Researcher: How does a binder hold a surface where acidic side chains sit beside tryptophans, so that charge and aromatic rings must be accommodated together? That is the problem at this site on a KTSC domain-containing protein from Methylococcaceae.

The target sequence is: MPELSEPVAVVAEGAEFALLSYGDGSTYALRAKEEHSAVYFEGEERDAFLAEYESVKSQYPGYTADQVLAQLWDQGGYSWMAVHDDEL

The starting minibinder is: NHNLTGGEASFAMRVRQAMMNLSQIKRKLYKILRAARKRGDDESAETTEEAIDTLQETYDKLQRLL

Modelled complex:
């Protein structure tokens, strides 16, 4: 798990999910608020995730932020890679 | 086998839909787990943790169908 302070930017956010950027854009987190968990992306994995994110937005231009991020979380399999906040 | 037509595409789609449903259920189970922990209900928390583990195992098995 990367050591993170405060996010630098909120790329997208709804009531259930958030996509956050950290540092100089080197790390992104897809966060499920109700699960209290997140997947963190760096390097090639970050680039691949962001490409998927843009693809979902392109396929479903009427989706809200929650709908886009939920699709990635549920259909993209990211929920099974997540680190839960209270496992510390 | 991609030489097969819509029947095989439909099968893979149904498998992926089930996997998505498991992810949605997992999110709800974490809500239940949090509520159980907050009220000090250790038995419910343990049962819910076991359910989440079972859901992970189910996901792994469905993945093998793809």
């Amino acid at each position: 798990m990367p050591e993170l302070s405060e996010p630098v930017a909120v790329v997208a956010e709804g009531a259930e999910f958030a996509l956050l950027s950290y540092g100089d854009g080197s790390t992104y987190a897809l966060r499920a608020k109700e699960e209290h968990s997140a997947v963190y992306f760096e390097g090639e994995e970050r680039d691949a995730f962001l490409a998927e994110y843009e693809s979902v937005k392109s396929q479903y231009p009427g989706y809200t932020a929650d709908q886009v991020l939920a699709q990635l979380w549920d259909q993209g399999g990211y929920s099974w890679m997540a680190v839960h906040d209270d496992e510390l | 086998n991609h030489n097969l037509t819509g029947g095989e595409a439909s099968f893979a789609m149904r498998v992926r839909q089930a996997m998505m449903n498991l992810s949605q259920i997992k999110r709800k189970l974490y809500k239940i787990l949090r509520a159980a922990r907050k009220r000090g209900d250790d038995e419910s928390a343990e049962t819910t943790e076991e359910a989440i583990d079972t859901l992970q195992e189910t996901y792994d098995k469905l993945q093998r169908l793809l």

Modeller: The binder presents two helices to that surface. Every structure and outcome here is a prediction, with no measurement behind it. Each trial is compared with the parent sequence, meaning the best design so far.

Researcher: On the first helix, M20 lies against target D74 and Q75, while R27 touches target F17 and W73 and forms a salt bridge with D74. What does M20->I + R27->Y do to the interaction?

Modeller: It loosens the predicted interaction, so the parent sequence stays. No reliable pose emerges. Losing arginine's charge is a plausible cause, but the edits are not separated.

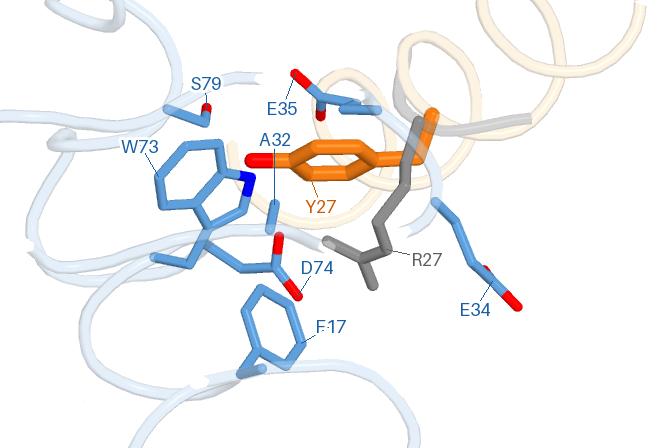
R27->Y is overlaid on the earlier pose near target F17, W73 and D74, with the old side chain gray, the new one orange and target residues blue. These views use one predicted model apiece and draw its polar contacts as dashes; only those that persist from model to model count as bonds in the text.

Researcher: Binder K26 pairs with target E35, hydrogen-bonds to the S79 backbone and rests against S79 and W80. Up, down or flat: how does K26->M affect binding?

Modeller: Down, in the prediction, and the edit is dropped. The binder's placement becomes uncertain. Methionine keeps a long chain but lacks the ammonium group, which probably matters for both polar contacts.

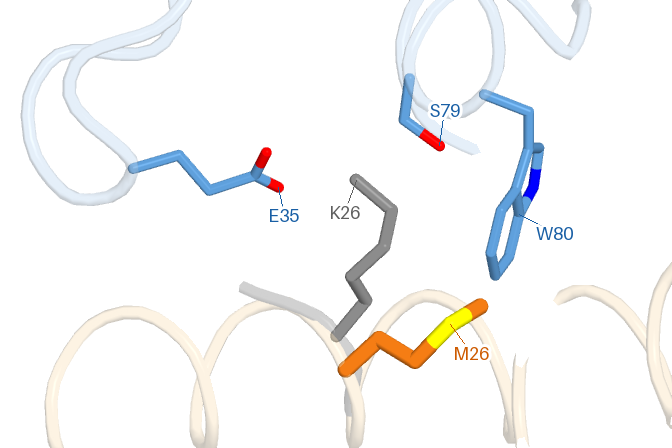
K26->M is overlaid on the earlier pose beside target E35, S79 and W80.

Researcher: M20 touches target D74 and Q75, and Y59, on the second helix, touches target W80. Does M20->A + Y59->H do anything to binding?

Modeller: Yes, it greatly strengthens predicted binding, and both edits enter the parent sequence. The new residues keep the same partners, so the contacts don't explain the gain. Smaller side chains may ease the fit, though neither edit can take the credit alone.

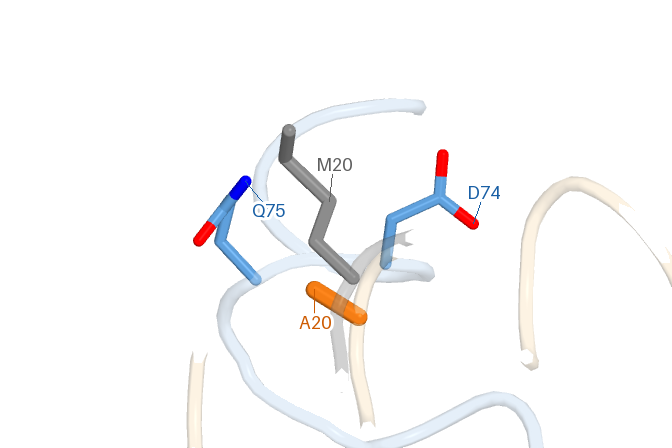
M20->A is shown beside target D74 and Q75.

Researcher: On the first helix, M19 grazes target W80, while S23 hydrogen-bonds to target D74 and S79 and nestles against D74 and W80. Does M19->I + S23->W gain or lose affinity?

Modeller: It loses a great deal of predicted affinity and is set aside. There is no dependable pose. Tryptophan may be too bulky for serine's place, and it removes the hydroxyl.

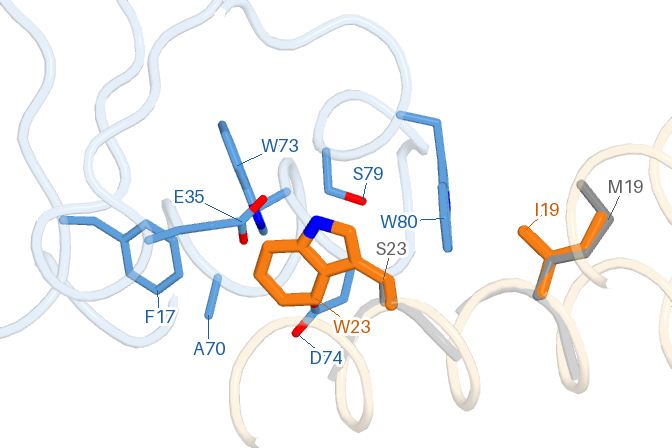
M19->I + S23->W is overlaid on the earlier pose near target W73, D74, S79 and W80.

Researcher: E46, on the second helix, has no lasting target contact. Could E46->R cost the binder some grip?

Modeller: No, the modelled grip stays about as before, and the parent sequence is unchanged. Arginine finds no steady partner either, so the charge reversal probably lies too far from the target to matter.

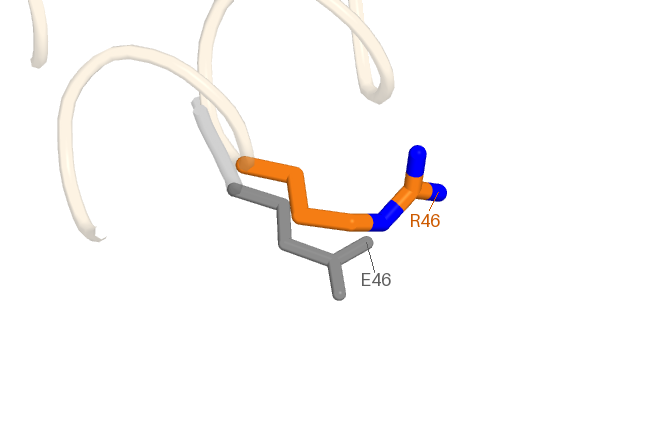
E46->R is shown with no target residue close enough to draw.

Researcher: K26 engages target E35, S79 and W80, and binder H59 also touches that tryptophan. With K26->F + H59->L, would the complex be more or less stable?

Modeller: Much less stable, by prediction, so neither edit stays. The binder cannot be placed with confidence. As with methionine, losing lysine's polar contacts is a likely cause, though leucine may contribute.

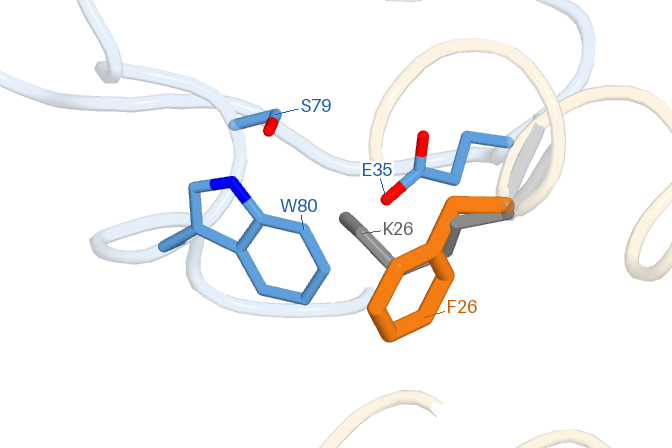
K26->F is overlaid on the earlier pose beside target E35, S79 and W80.

Researcher: R27 now rests on target F17 and pairs with D74. What does R27->I do to the interaction?

Modeller: It sharply loosens the computed interaction, and arginine stays. No convincing pose remains. This lone edit shows that the position matters, presumably because short, neutral isoleucine cannot supply arginine's reach or charge.

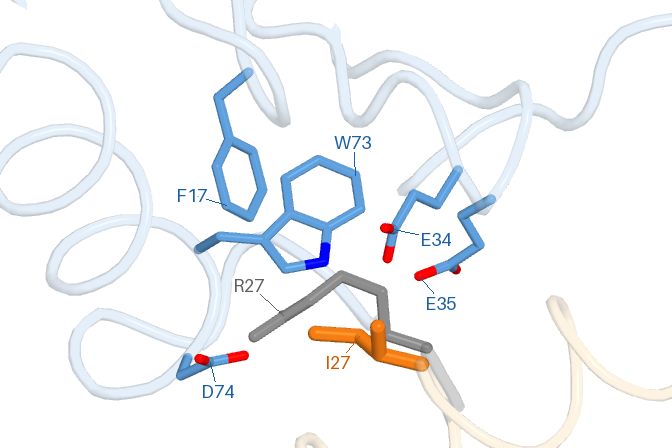
R27->I is overlaid on the earlier pose near target F17, W73 and D74.

Researcher: Q56, on the second helix, lies against target W80. Is binding up, down or flat with Q56->Y?

Modeller: Up, as predicted binding goes, and the edit is carried forward. Tyrosine still meets target W80, and its ring probably offers the indole a broader surface than glutamine does.

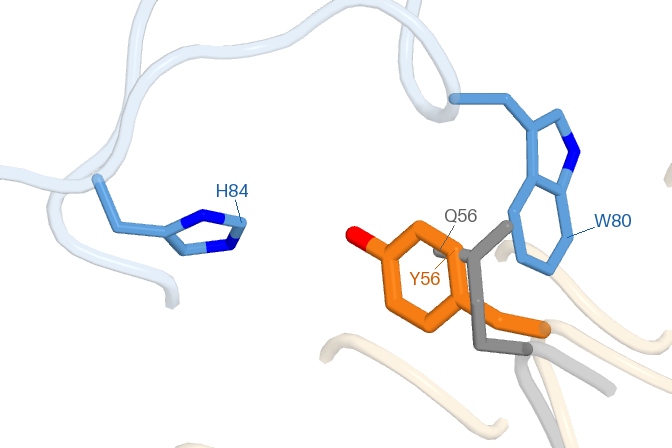
Q56->Y is shown with target W80 and H84.

Researcher: M19 only brushes target W80. Does M19->Q do anything at all?

Modeller: Not really, it is predicted to be neutral, and the parent sequence stays. Glutamine's contact is just as faint, suggesting that this position contributes little.

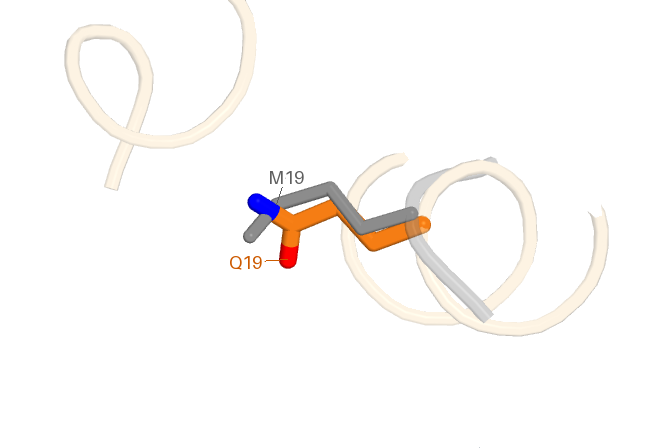
M19->Q is shown with no target residue near enough to draw.

Researcher: On the first helix, M19 grazes target W80, Q24 grazes target D74, and R37 forms a salt bridge with target D86. Does M19->Q + Q24->V + R37->E gain or lose affinity?

Modeller: It gains predicted affinity, and all three edits join the parent sequence. Q19 remains peripheral, V24 settles against target D74, and E37 has no steady partner. Binder R27 and K31 gain salt bridges to target E16, and R27 touches target W73. Packing is lost between binder A20 and target D74, K26 and target S79, and R27 and target E35. Since M19->Q alone is neutral, one or both of the other edits probably help, perhaps by shifting the helix.

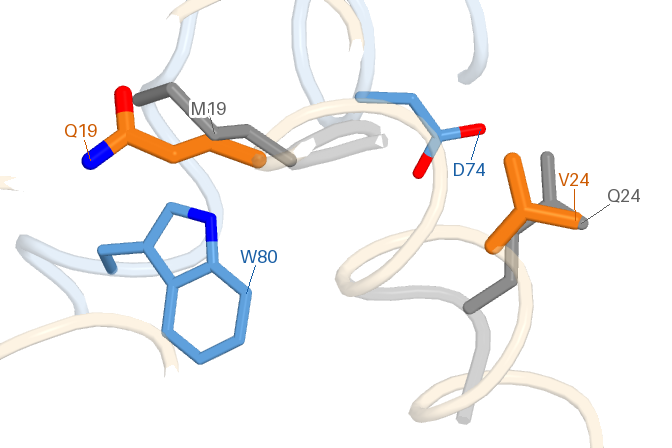
M19->Q + Q24->V is shown with target D74 and W80.

Researcher: H59 leans on target W80. Could H59->V cost some grip?

Modeller: No, the expected grip holds, but the edit is not adopted. Valine still touches target W80. Binder Q19 gains a backbone hydrogen bond to that residue, while binder Y30 loses its bond to target H84. Position 59 apparently needs no ring.

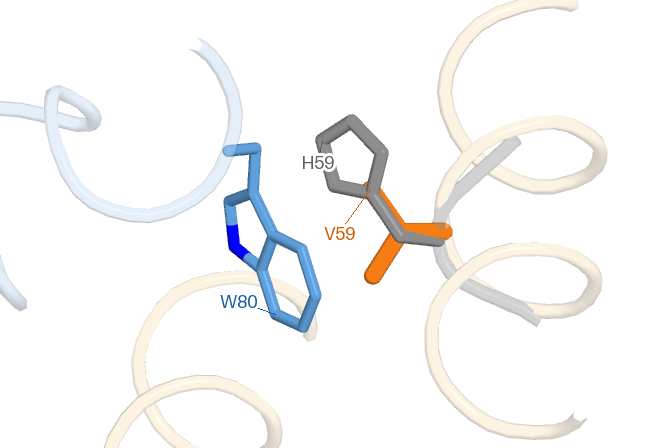
H59->V is shown beside target W80.

Researcher: Q19 skims target W80, and S23 bonds to target D74 and S79. Further along that helix, Y30 touches target E35 and hydrogen-bonds to H84. Would Q19->V + S23->Y + Y30->V make the complex more or less stable?

Modeller: Far less stable in the prediction, so the parent sequence stands. With no trustworthy pose, I can only infer that crowding at 23, lost contacts at 30, or both are responsible.

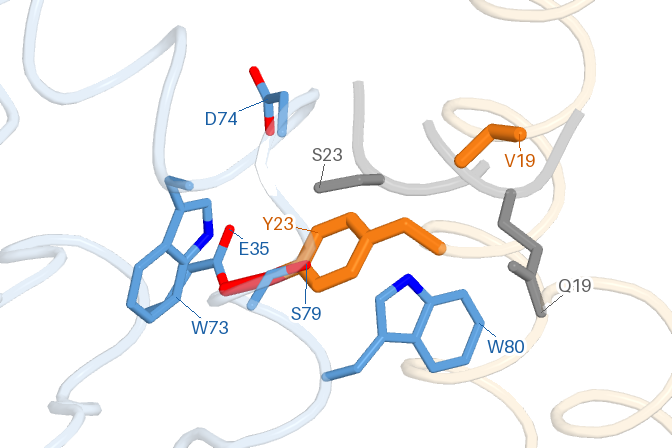
Q19->V + S23->Y is shown near target D74, S79 and W80.

Researcher: S23 bonds to target D74 and S79, while R27 bridges target E16 and D74 and lies against F17 and W73. What does S23->Y + R27->H do to the interaction?

Modeller: It loosens the modelled interaction severely and is not kept. The pose is unresolved. Tyrosine may crowd the interface, and histidine, short and mostly neutral, is unlikely to replace arginine's salt bridges.

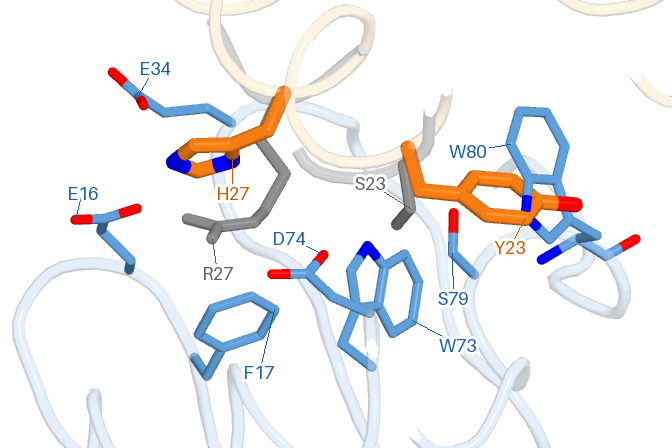
S23->Y + R27->H is overlaid on the earlier pose near target E16, F17, W73, D74 and S79.

Researcher: S23 has those same bonds, and Y30 meets target E35 and H84. Up, down or flat for S23->Y + Y30->R?

Modeller: Predicted binding is far down, and both edits are dropped. Again no pose is dependable. Arginine could in principle suit the nearby acids, so bulk at 23 is the recurring suspect, although the edit at 30 could also hurt.

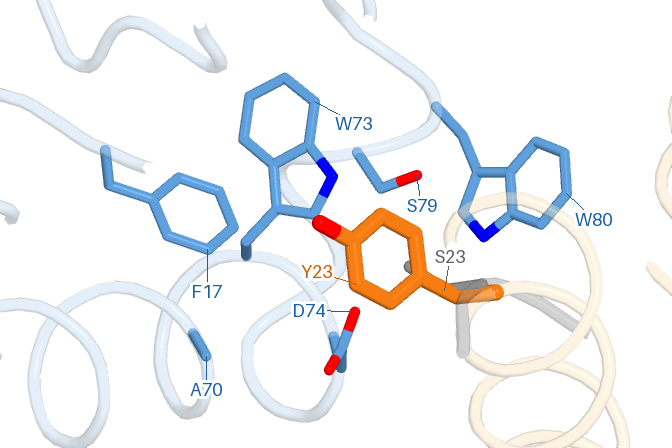
S23->Y is overlaid on the earlier pose near target W73, D74, S79 and W80.

Researcher: A20 touches target Q75. Binder R34, on the first helix, touches and hydrogen-bonds to target E34 and H36. Binder Y56 now bonds to target E35 as well as meeting W80. Does A20->V + R34->K + Y56->F do anything to binding?

Modeller: Yes, it greatly weakens predicted binding, and the parent sequence stays. V20 touches target D74 and Q75, K34 only grazes target E34, and F56 keeps target W80 but lacks the hydroxyl for E35. Binder Y30 also loses its bond to target H84. The missing hydrogen bonds may explain the loss, but no edit is isolated.

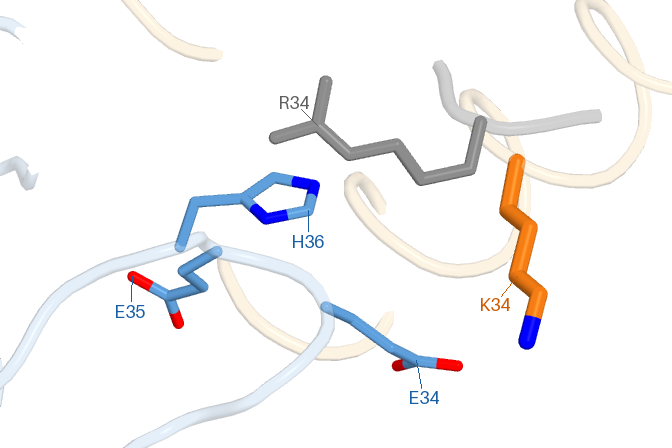
R34->K is shown with target E34, E35 and H36.

Researcher: With S23 bonded to target D74 and S79, and Y30 against target E35 and H84, does S23->K + Y30->N gain or lose affinity?

Modeller: It loses much of its computed affinity and is discarded. No clear pose emerges. Lysine may be too long for position 23 despite its complementary charge, and asparagine may fall short of tyrosine's partners.

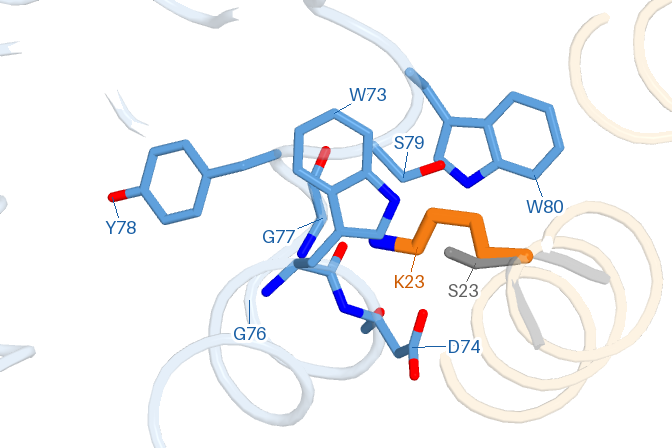
S23->K is overlaid on the earlier pose near target W73, D74, S79 and W80.

Researcher: E8, on the first helix, has no steady target contact, and L55, on the second, just brushes target W80. Could E8->Q + L55->V cost some grip?

Modeller: No, the predicted grip is about the same, and neither edit is retained. Q8 has no steady partner. V55 rests against target W80, but that contact brings no evident benefit.

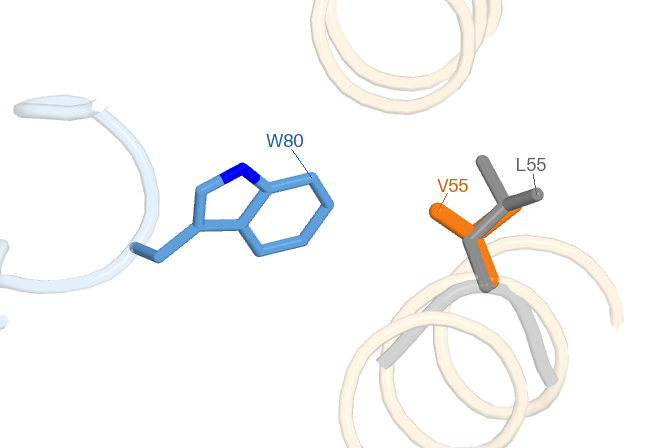
L55->V is shown beside target W80.

Researcher: Which design is best overall?

Modeller: The one carrying M19->Q + M20->A + Q24->V + R37->E + Q56->Y + Y59->H. It is predicted to bind far better than the start, with a confidently modelled interface.

Its sequence is: NHNLTGGEASFAMRVRQAQANLSVIKRKLYKILRAAEKRGDDESAETTEEAIDTLYETHDKLQRLL

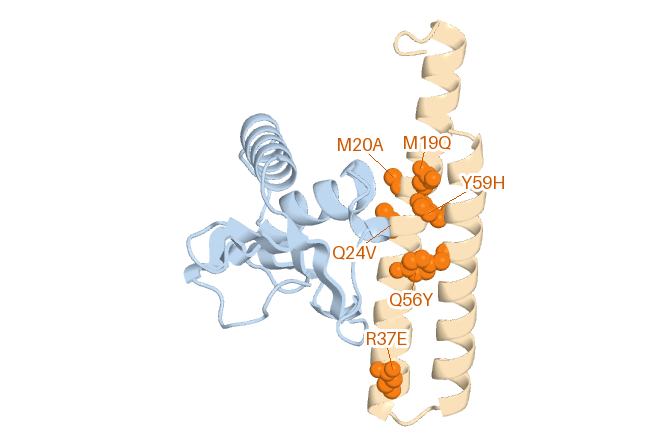
The final complex shows the target in pale blue and the binder in pale orange, with side chains that differ from the start as orange spheres.

Researcher: What does this target want from a binder?

Modeller: The predictions favor long, positive side chains along the first helix: K26 for target E35 and S79, and R27 for target E16, D74, F17 and W73. Single edits support keeping both. Binder Y30, K31 and R34 extend the polar contacts, though their individual contributions are not isolated.

They also favor a small hydrogen-bonding serine at 23, facing target D74 and S79. Every variant with a larger residue there fares far worse, although each carries other edits too. Alanine at 20 and valine at 24 belong to favorable combinations. Around target W80, the predictions prefer tyrosine to glutamine at binder position 56, alongside L22, and accept histidine or valine at 59.

Binder positions 8, 19, 46 and 55 tolerate some change. The things to avoid are bulk at 23, loss of positive charge at 26 or 27, and assuming that conservative edits at 20, 34 and 56 are harmless together.